Researcher: The target is the biofilm development protein YmgB/AriR from Kosakonia: MNNPTATLPQTLQSVFSVFEAEKEIIDEVTRELQAVKATVANKDIMLALIARVETETDVIRKDVLRNALELVVLRTLDV

The starting nanobody, numbered sequentially along its chain, is: QVQLQESGGGLVQAGGSLRLSCAASGNISLIRIMGWYRQAPGKEREFVAAIDIRGRAAYADSVKGRFTISRDNAKNTVYLQMNSLKPEDTAVYYCASLTGLYWGQGTQVTVSS

Backbone model:
């Protein structure tokens, strides 16, 4: 009954179609990491997002970053 | 450290409406995106809707236009307004965090023809 969401690819599709700013930030962070690392894992993306949250001063942008972090966690459960 | 408690389930005729509530308590700062999932007997659990703290909502295709998710942050409560109900909507409905780390106990919704 308490099955994790890792088996729900439709959840990811539906959520990313609405949370476009969060997806764009995830993609941007991923591209930046790919430029300097041979392999980029979801853990690397999470750490980079945490660092951005810690330095962001705008309340709205910080909220978007925190949501992006949750979406990467969801994607990690899907793998 | 988060408790989710659903209410509002029941028996309703096809074409009718029902409103589910989900109250969150505990360390609610751990939850940013809340949602509803449902599971009918013999079927896999499916996503219904999710809403973030600013009120942006995502829906499964099967419920778009009929269901509305909303949120009252002052009460830490998420609602699911279900209109134009069909027998196919019969399921146990679960309030959950988006990632599935926290789940409610579920509330039964039964839509009779």
């Amino acid at each position: 009954m308490n099955n994790p969401t890792a088996t729900l690819p439709q959840t990811l599709q539906s959520v990313f179609s609405v949370f476009e700013a969060e997806k764009e930030i995830i993609d941007e962070v991923t591209r930046e990491l790919q430029a300097v690392k041979a392999t980029v894992a979801n853990k690397d993306i999470m750490l980079a997002l945490i660092a951005r949250v810690e330095t962001e001063t705008d309340v709205i942008r910080k909220d978007v970053l925190r949501n992006a972090l949750e979406l990467v966690v969801l994607r990690t459960l899907d793998v | 450290q988060v408790q989710l408690q659903e209410s509002g389930g029941g028996l309703v005729q096809a074409g009718g409406s029902l409103r589910l509530s989900c109250a969150a308590s505990g360390n609610i700062s751990l939850i940013r995106i809340m949602g509803w999932y449902r599971q009918a007997p013999g079927k896999e659990r499916e996503f219904v809707a999710a809403i973030d703290i600013r009120g942006r909502a995502a829906y499964a295709d099967s419920v778009k236009g009929r269901f509305t998710i909303s949120r009252d942050n002052a009460k830490n409560t998420v609602y699911l307004q279900m209109n134009s109900l069909k027998p196919e909507d019969t399921a146990v409905y679960y309030c959950a965090s988006l990632t599935g780390l926290y789940w409610g106990q579920g509330t039964q919704v039964t839509v009779s023809s």

Modeller: Every binding outcome here, like every structure, is computed rather than measured.

Researcher: What does A58S do in the binder's CDR2?

Modeller: Predicted affinity falls. Ala58 rests against the target's Val15 and Val18, and the variant has no reliable pose. A hydroxyl probably suits that nonpolar patch poorly.

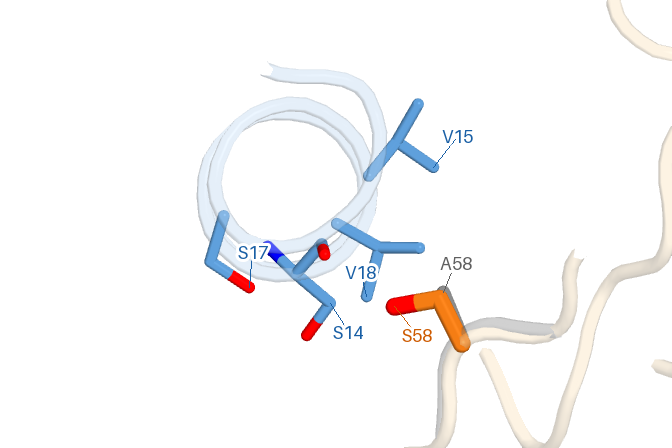
A58S overlaid on the reference pose near target Val15 and Val18, with the old side chain gray, the new one orange and target residues blue. In every panel, a dashed line is a polar contact in that particular model; the discussion ignores those that don't recur across predictions.

Researcher: What about G100L in CDR3?

Modeller: It is expected to reduce affinity. Gly100 makes no steady target contact, and the variant cannot be placed confidently, so contacts do not explain the loss.

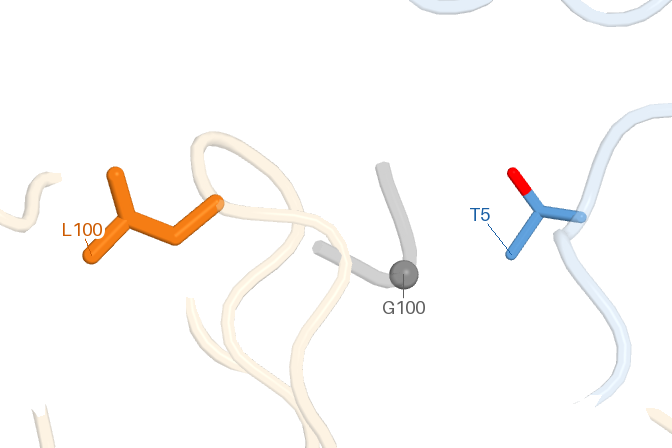
G100L overlaid on the reference pose, with target Thr5.

Researcher: And R32K/I53Y/R54K, across CDR1 and CDR2?

Modeller: This is expected to be a weaker binder. In the reference, both arginines form salt bridges with target Asp63, Arg54 also pairs with Glu22, and Ile53 only grazes Asp63. The variant keeps the charges, but its pose is uncertain, and no single edit can be blamed.

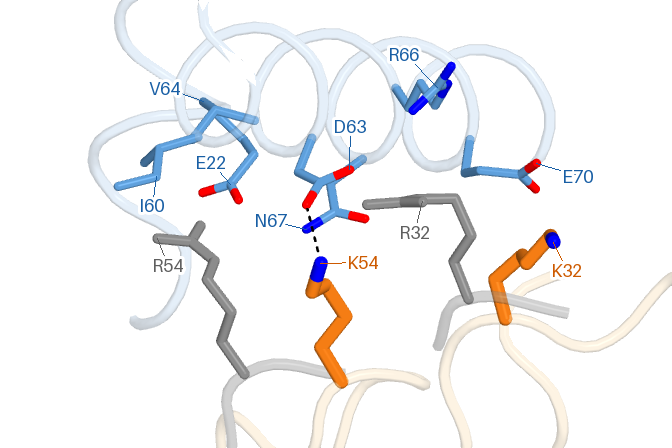
R32K/R54K near target Glu22, Asp63, Arg66 and Asn67.

Researcher: How does R32N fare?

Modeller: Predicted affinity rises sharply, and this becomes the reference. Arg32 pairs with target Asp63 but sits close to the positive Arg66. Asn32 still touches Arg66 and hydrogen-bonds to Asn67, and adds a backbone hydrogen bond to Glu70. Relief of charge repulsion plausibly outweighs the lost salt bridge. Elsewhere, binder Phe47 gains target Val15, binder Ile33 loses Phe19, and binder Arg54 trades its Glu22 bridge for contact with Ile60.

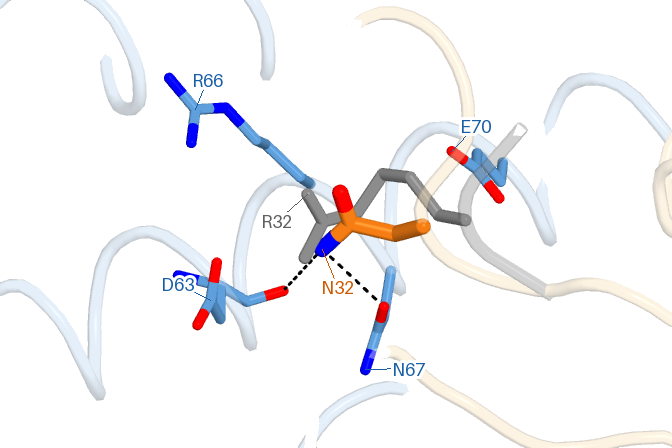
R32N with target Asp63, Arg66, Asn67 and Glu70.

Researcher: What happens with N32Y at that same position?

Modeller: Predicted affinity is lower, so Asn32 stays. Tyrosine lies against target Asp63 and Arg66 and hydrogen-bonds to Arg66, but the bond to Asn67 disappears, as does binder Phe47's contact with Val15. A compact amide seems to fit better.

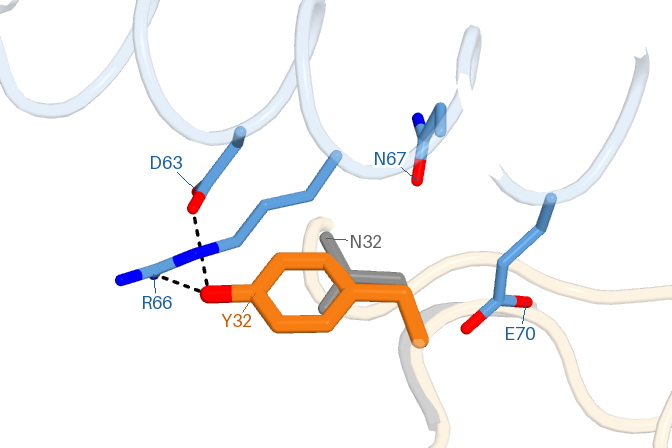
N32Y with target Asp63, Arg66, Asn67 and Glu70.

Researcher: What does T99K do in CDR3?

Modeller: It is expected to reduce affinity greatly. Thr99 sits against target Glu70 and Val73. Lysine could in principle pair with the glutamate, yet no dependable pose emerges, so the site may lack room for a long, charged side chain.

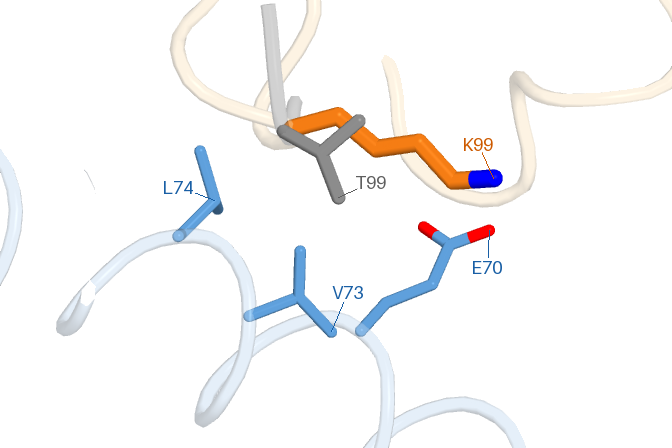
T99K with target Glu70, Val73 and Leu74.

Researcher: And L98I, next door?

Modeller: This is expected to be a stronger binder and becomes the reference. Leu98 touches target Val15 and Leu74, whereas Ile98 touches Leu71 and Leu74, and binder Ile33 also reaches Leu71. Branching closer to the backbone may fit this hydrophobic surface better.

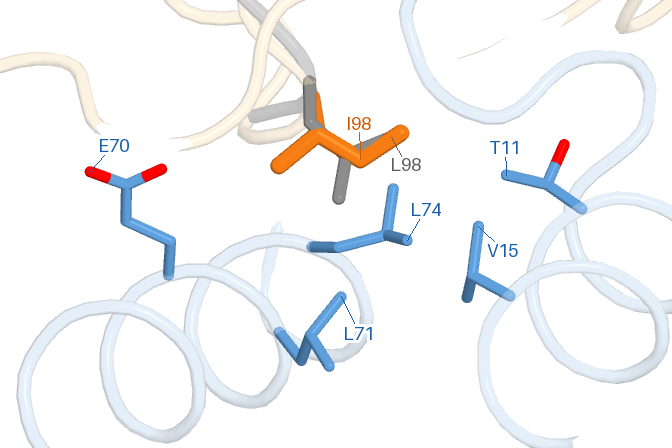
L98I near target Val15, Leu71 and Leu74.

Researcher: How about L30S in CDR1?

Modeller: Predicted affinity is about the same, so the reference stands. Either residue only brushes target Glu70. A backbone hydrogen bond appears between binder Tyr59 and target Ser14, without evident benefit.

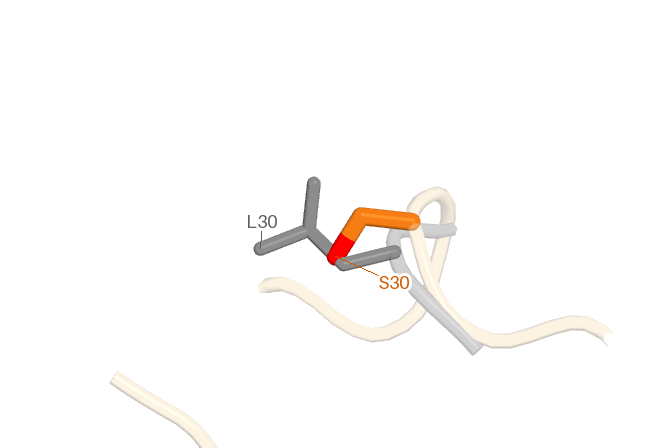
L30S, with no target residue near enough to draw.

Researcher: And I31V?

Modeller: Predicted affinity holds level, and the reference is unchanged. Both side chains barely reach target Glu70, which may be why losing a carbon matters little. Binder Glu44 picks up a contact with target Ala6.

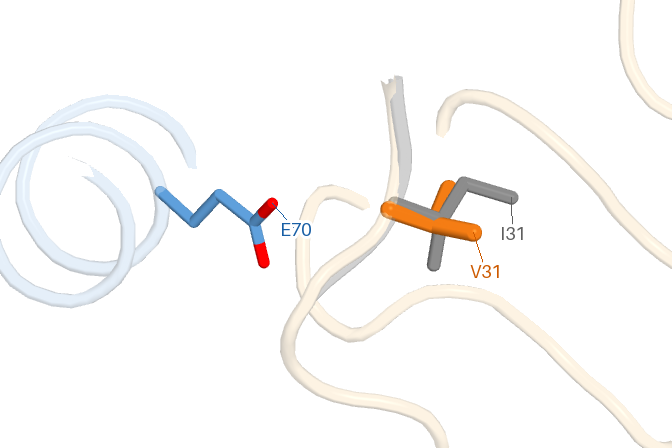
I31V with target Glu70.

Researcher: What comes of D52L in CDR2?

Modeller: Predicted affinity falls steeply. Asp52 touches target Phe19 and hydrogen-bonds to Asn67, despite lying near the negative Glu22. Leucine touches Phe19 and Asn67 but cannot make that bond. The pose shifts, adding hydrophobic contacts elsewhere while binder Asn32 loses its hold on target Arg66, Asn67 and Glu70. The polar network appears to be worth more than the extra packing.

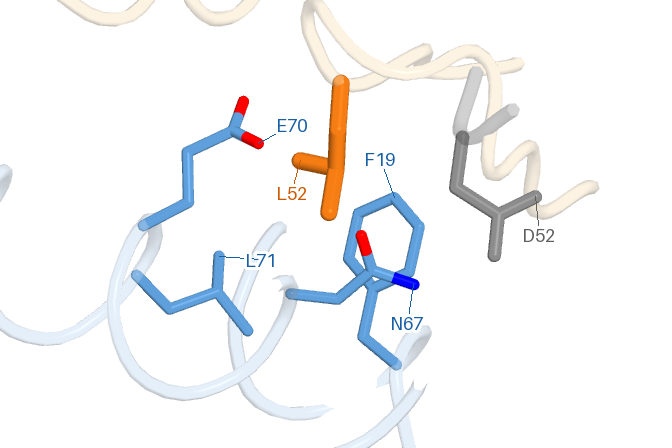
D52L with target Phe19, Asn67, Glu70 and Leu71.

Researcher: What about R56W in the same loop?

Modeller: It is expected to be a weaker binder. Both residues lie against target Phe19, but only arginine forms a salt bridge with Glu22. Losing that charge pair is the likely cost.

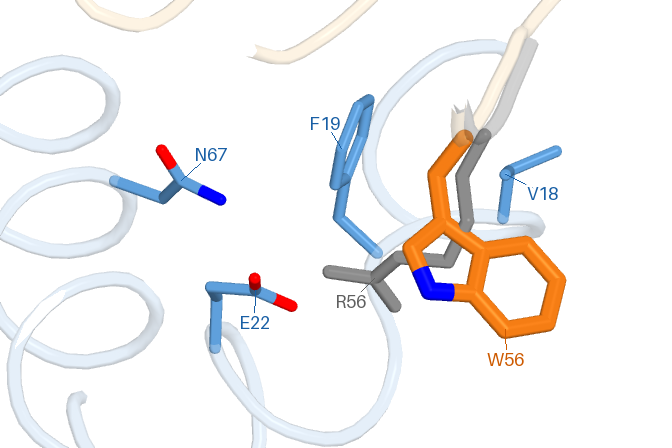
R56W near target Phe19 and Glu22.

Researcher: How does T99S compare with the reference?

Modeller: Predicted affinity is essentially unchanged, and Thr99 stays. Serine keeps the contact with target Val73 but loses Glu70, while binder Leu101 gains Val73. Taken with the lysine trial, this suggests that small side chains suit the position.

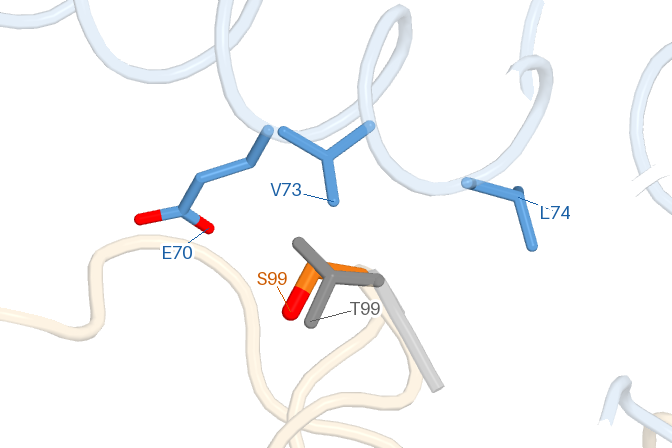
T99S with target Glu70, Val73 and Leu74.

Researcher: What does L30S/I31V/D52E give?

Modeller: The combination is expected to enhance affinity, and all three edits enter the reference. Ser30 and Val31 still only skim target Glu70. Glu52, like aspartate, touches target Phe19, bonds to Asn67 and lies near Glu22. Binder Ile33 regains Phe19, while binder Asn32 loses contact with Arg66. The first two edits are neutral separately, which hints at a role for the longer acid, but no trial isolates D52E.

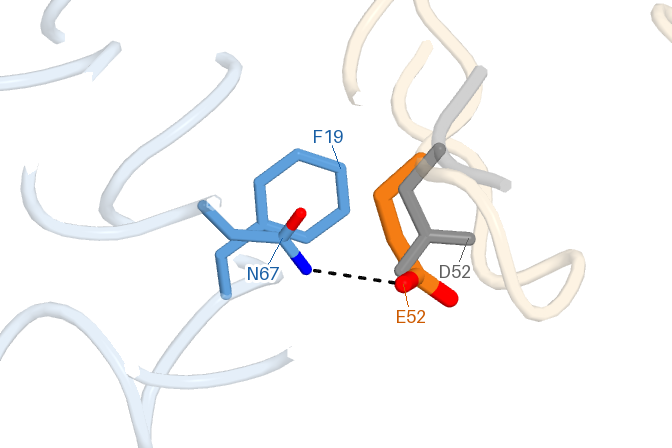
D52E with target Phe19 and Asn67.

Researcher: And S30E/N32D/I33V, all in CDR1?

Modeller: Predicted affinity is far lower, with no trustworthy pose. In the reference, Ser30 is peripheral, Asn32 hydrogen-bonds to target Asp63, Asn67 and Glu70, and Ile33 nestles against target Phe19, Asn67 and Leu71. The new acids may repel Asp63 and Glu70, and valine may leave a gap, but these effects cannot be separated.

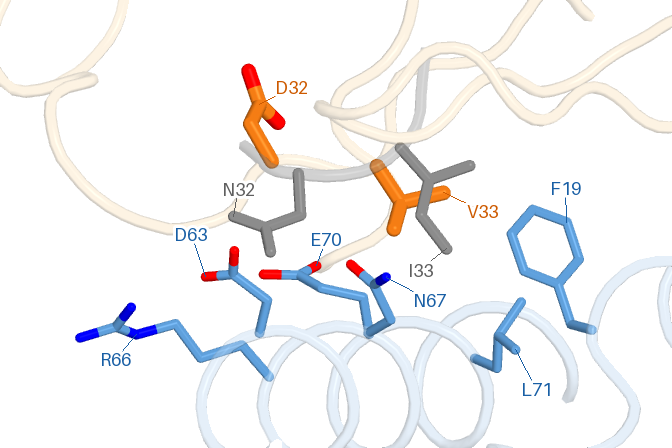
N32D/I33V near target Phe19, Asp63, Asn67, Glu70 and Leu71.

Researcher: What does I33Y do alone?

Modeller: This is expected to be a much weaker binder. Ile33 fits among target Phe19, Asn67 and Leu71 while its backbone bonds to Glu70. The variant has no convincing placement, perhaps because the ring is too bulky for that space.

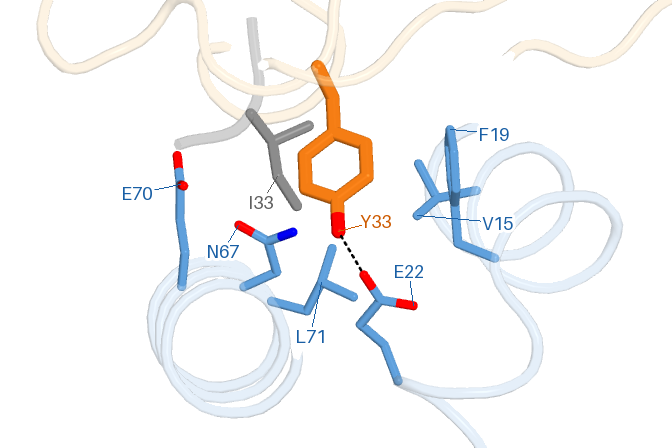
I33Y near target Phe19, Asn67, Glu70 and Leu71.

Researcher: How about S30I?

Modeller: Predicted affinity hardly moves, so Ser30 remains. Isoleucine, like serine and leucine, makes only glancing contact with target Glu70, consistent with a position at the edge of the interface.

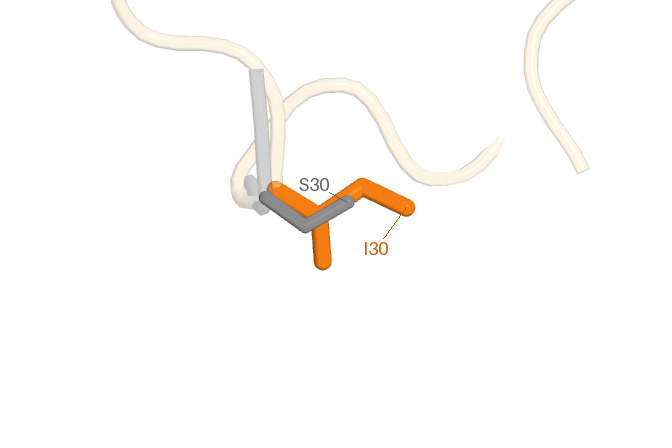
S30I, with no target residue near enough to draw.

Researcher: And E52Y?

Modeller: Predicted affinity falls a long way, and Glu52 is kept. Glutamate touches target Phe19 and bonds to Asn67, while the tyrosine variant's pose is unresolved. Its large ring probably cannot reproduce the hydrogen-bond geometry that both acids achieve.

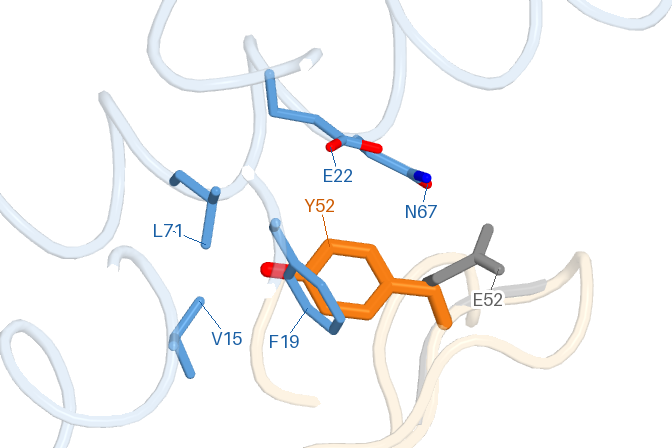
E52Y overlaid on the reference pose near target Phe19, Glu22 and Asn67.

Researcher: Which design is best overall?

Modeller: The one carrying L30S/I31V/R32N/D52E/L98I, with a confidently modelled interface and far higher predicted affinity than the start: QVQLQESGGGLVQAGGSLRLSCAASGNISSVNIMGWYRQAPGKEREFVAAIEIRGRAAYADSVKGRFTISRDNAKNTVYLQMNSLKPEDTAVYYCASITGLYWGQGTQVTVSS

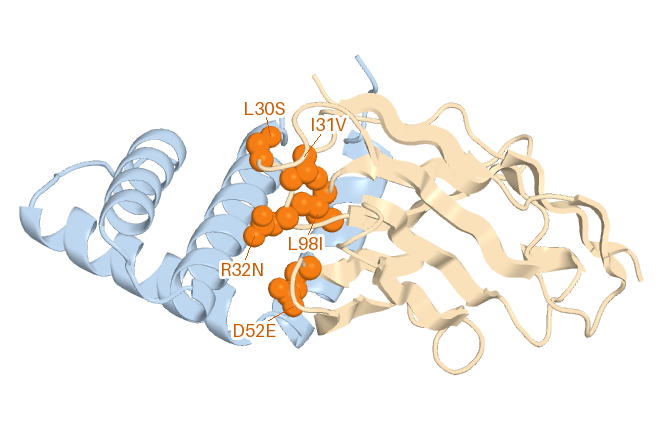
The final complex, with the target pale blue, the binder pale orange and the side chains that differ from the start as orange spheres.

Researcher: What does this target want from a binder?

Modeller: The predictions favor hydrogen bonds to target Asn67, flanked by closely fitted hydrophobic contacts. On the binder, that means a compact, neutral Asn32 and an acid at 52, with Ile33 against target Phe19 and Leu71. They also favor Ala58 against target Val15 and Val18, threonine or serine at 99 beside target Val73, and isoleucine at 98, although its contact in the final model is with target Thr11.

Binder Arg56 pairs with target Glu22, and binder Arg54 with Asp63. Framework residues Tyr37, Arg45 and Phe47 cover target Thr7, Thr11 and Ser14, though no trial tests them. Binder positions 30 and 31 tolerate the single edits tried.

The predictions disfavor arginine or tyrosine at 32, tyrosine at 33, leucine or tyrosine at 52, tryptophan at 56, serine at 58, lysine at 99 and leucine at 100. Extra acids in CDR1 are also suspect, though that evidence comes only from combined edits.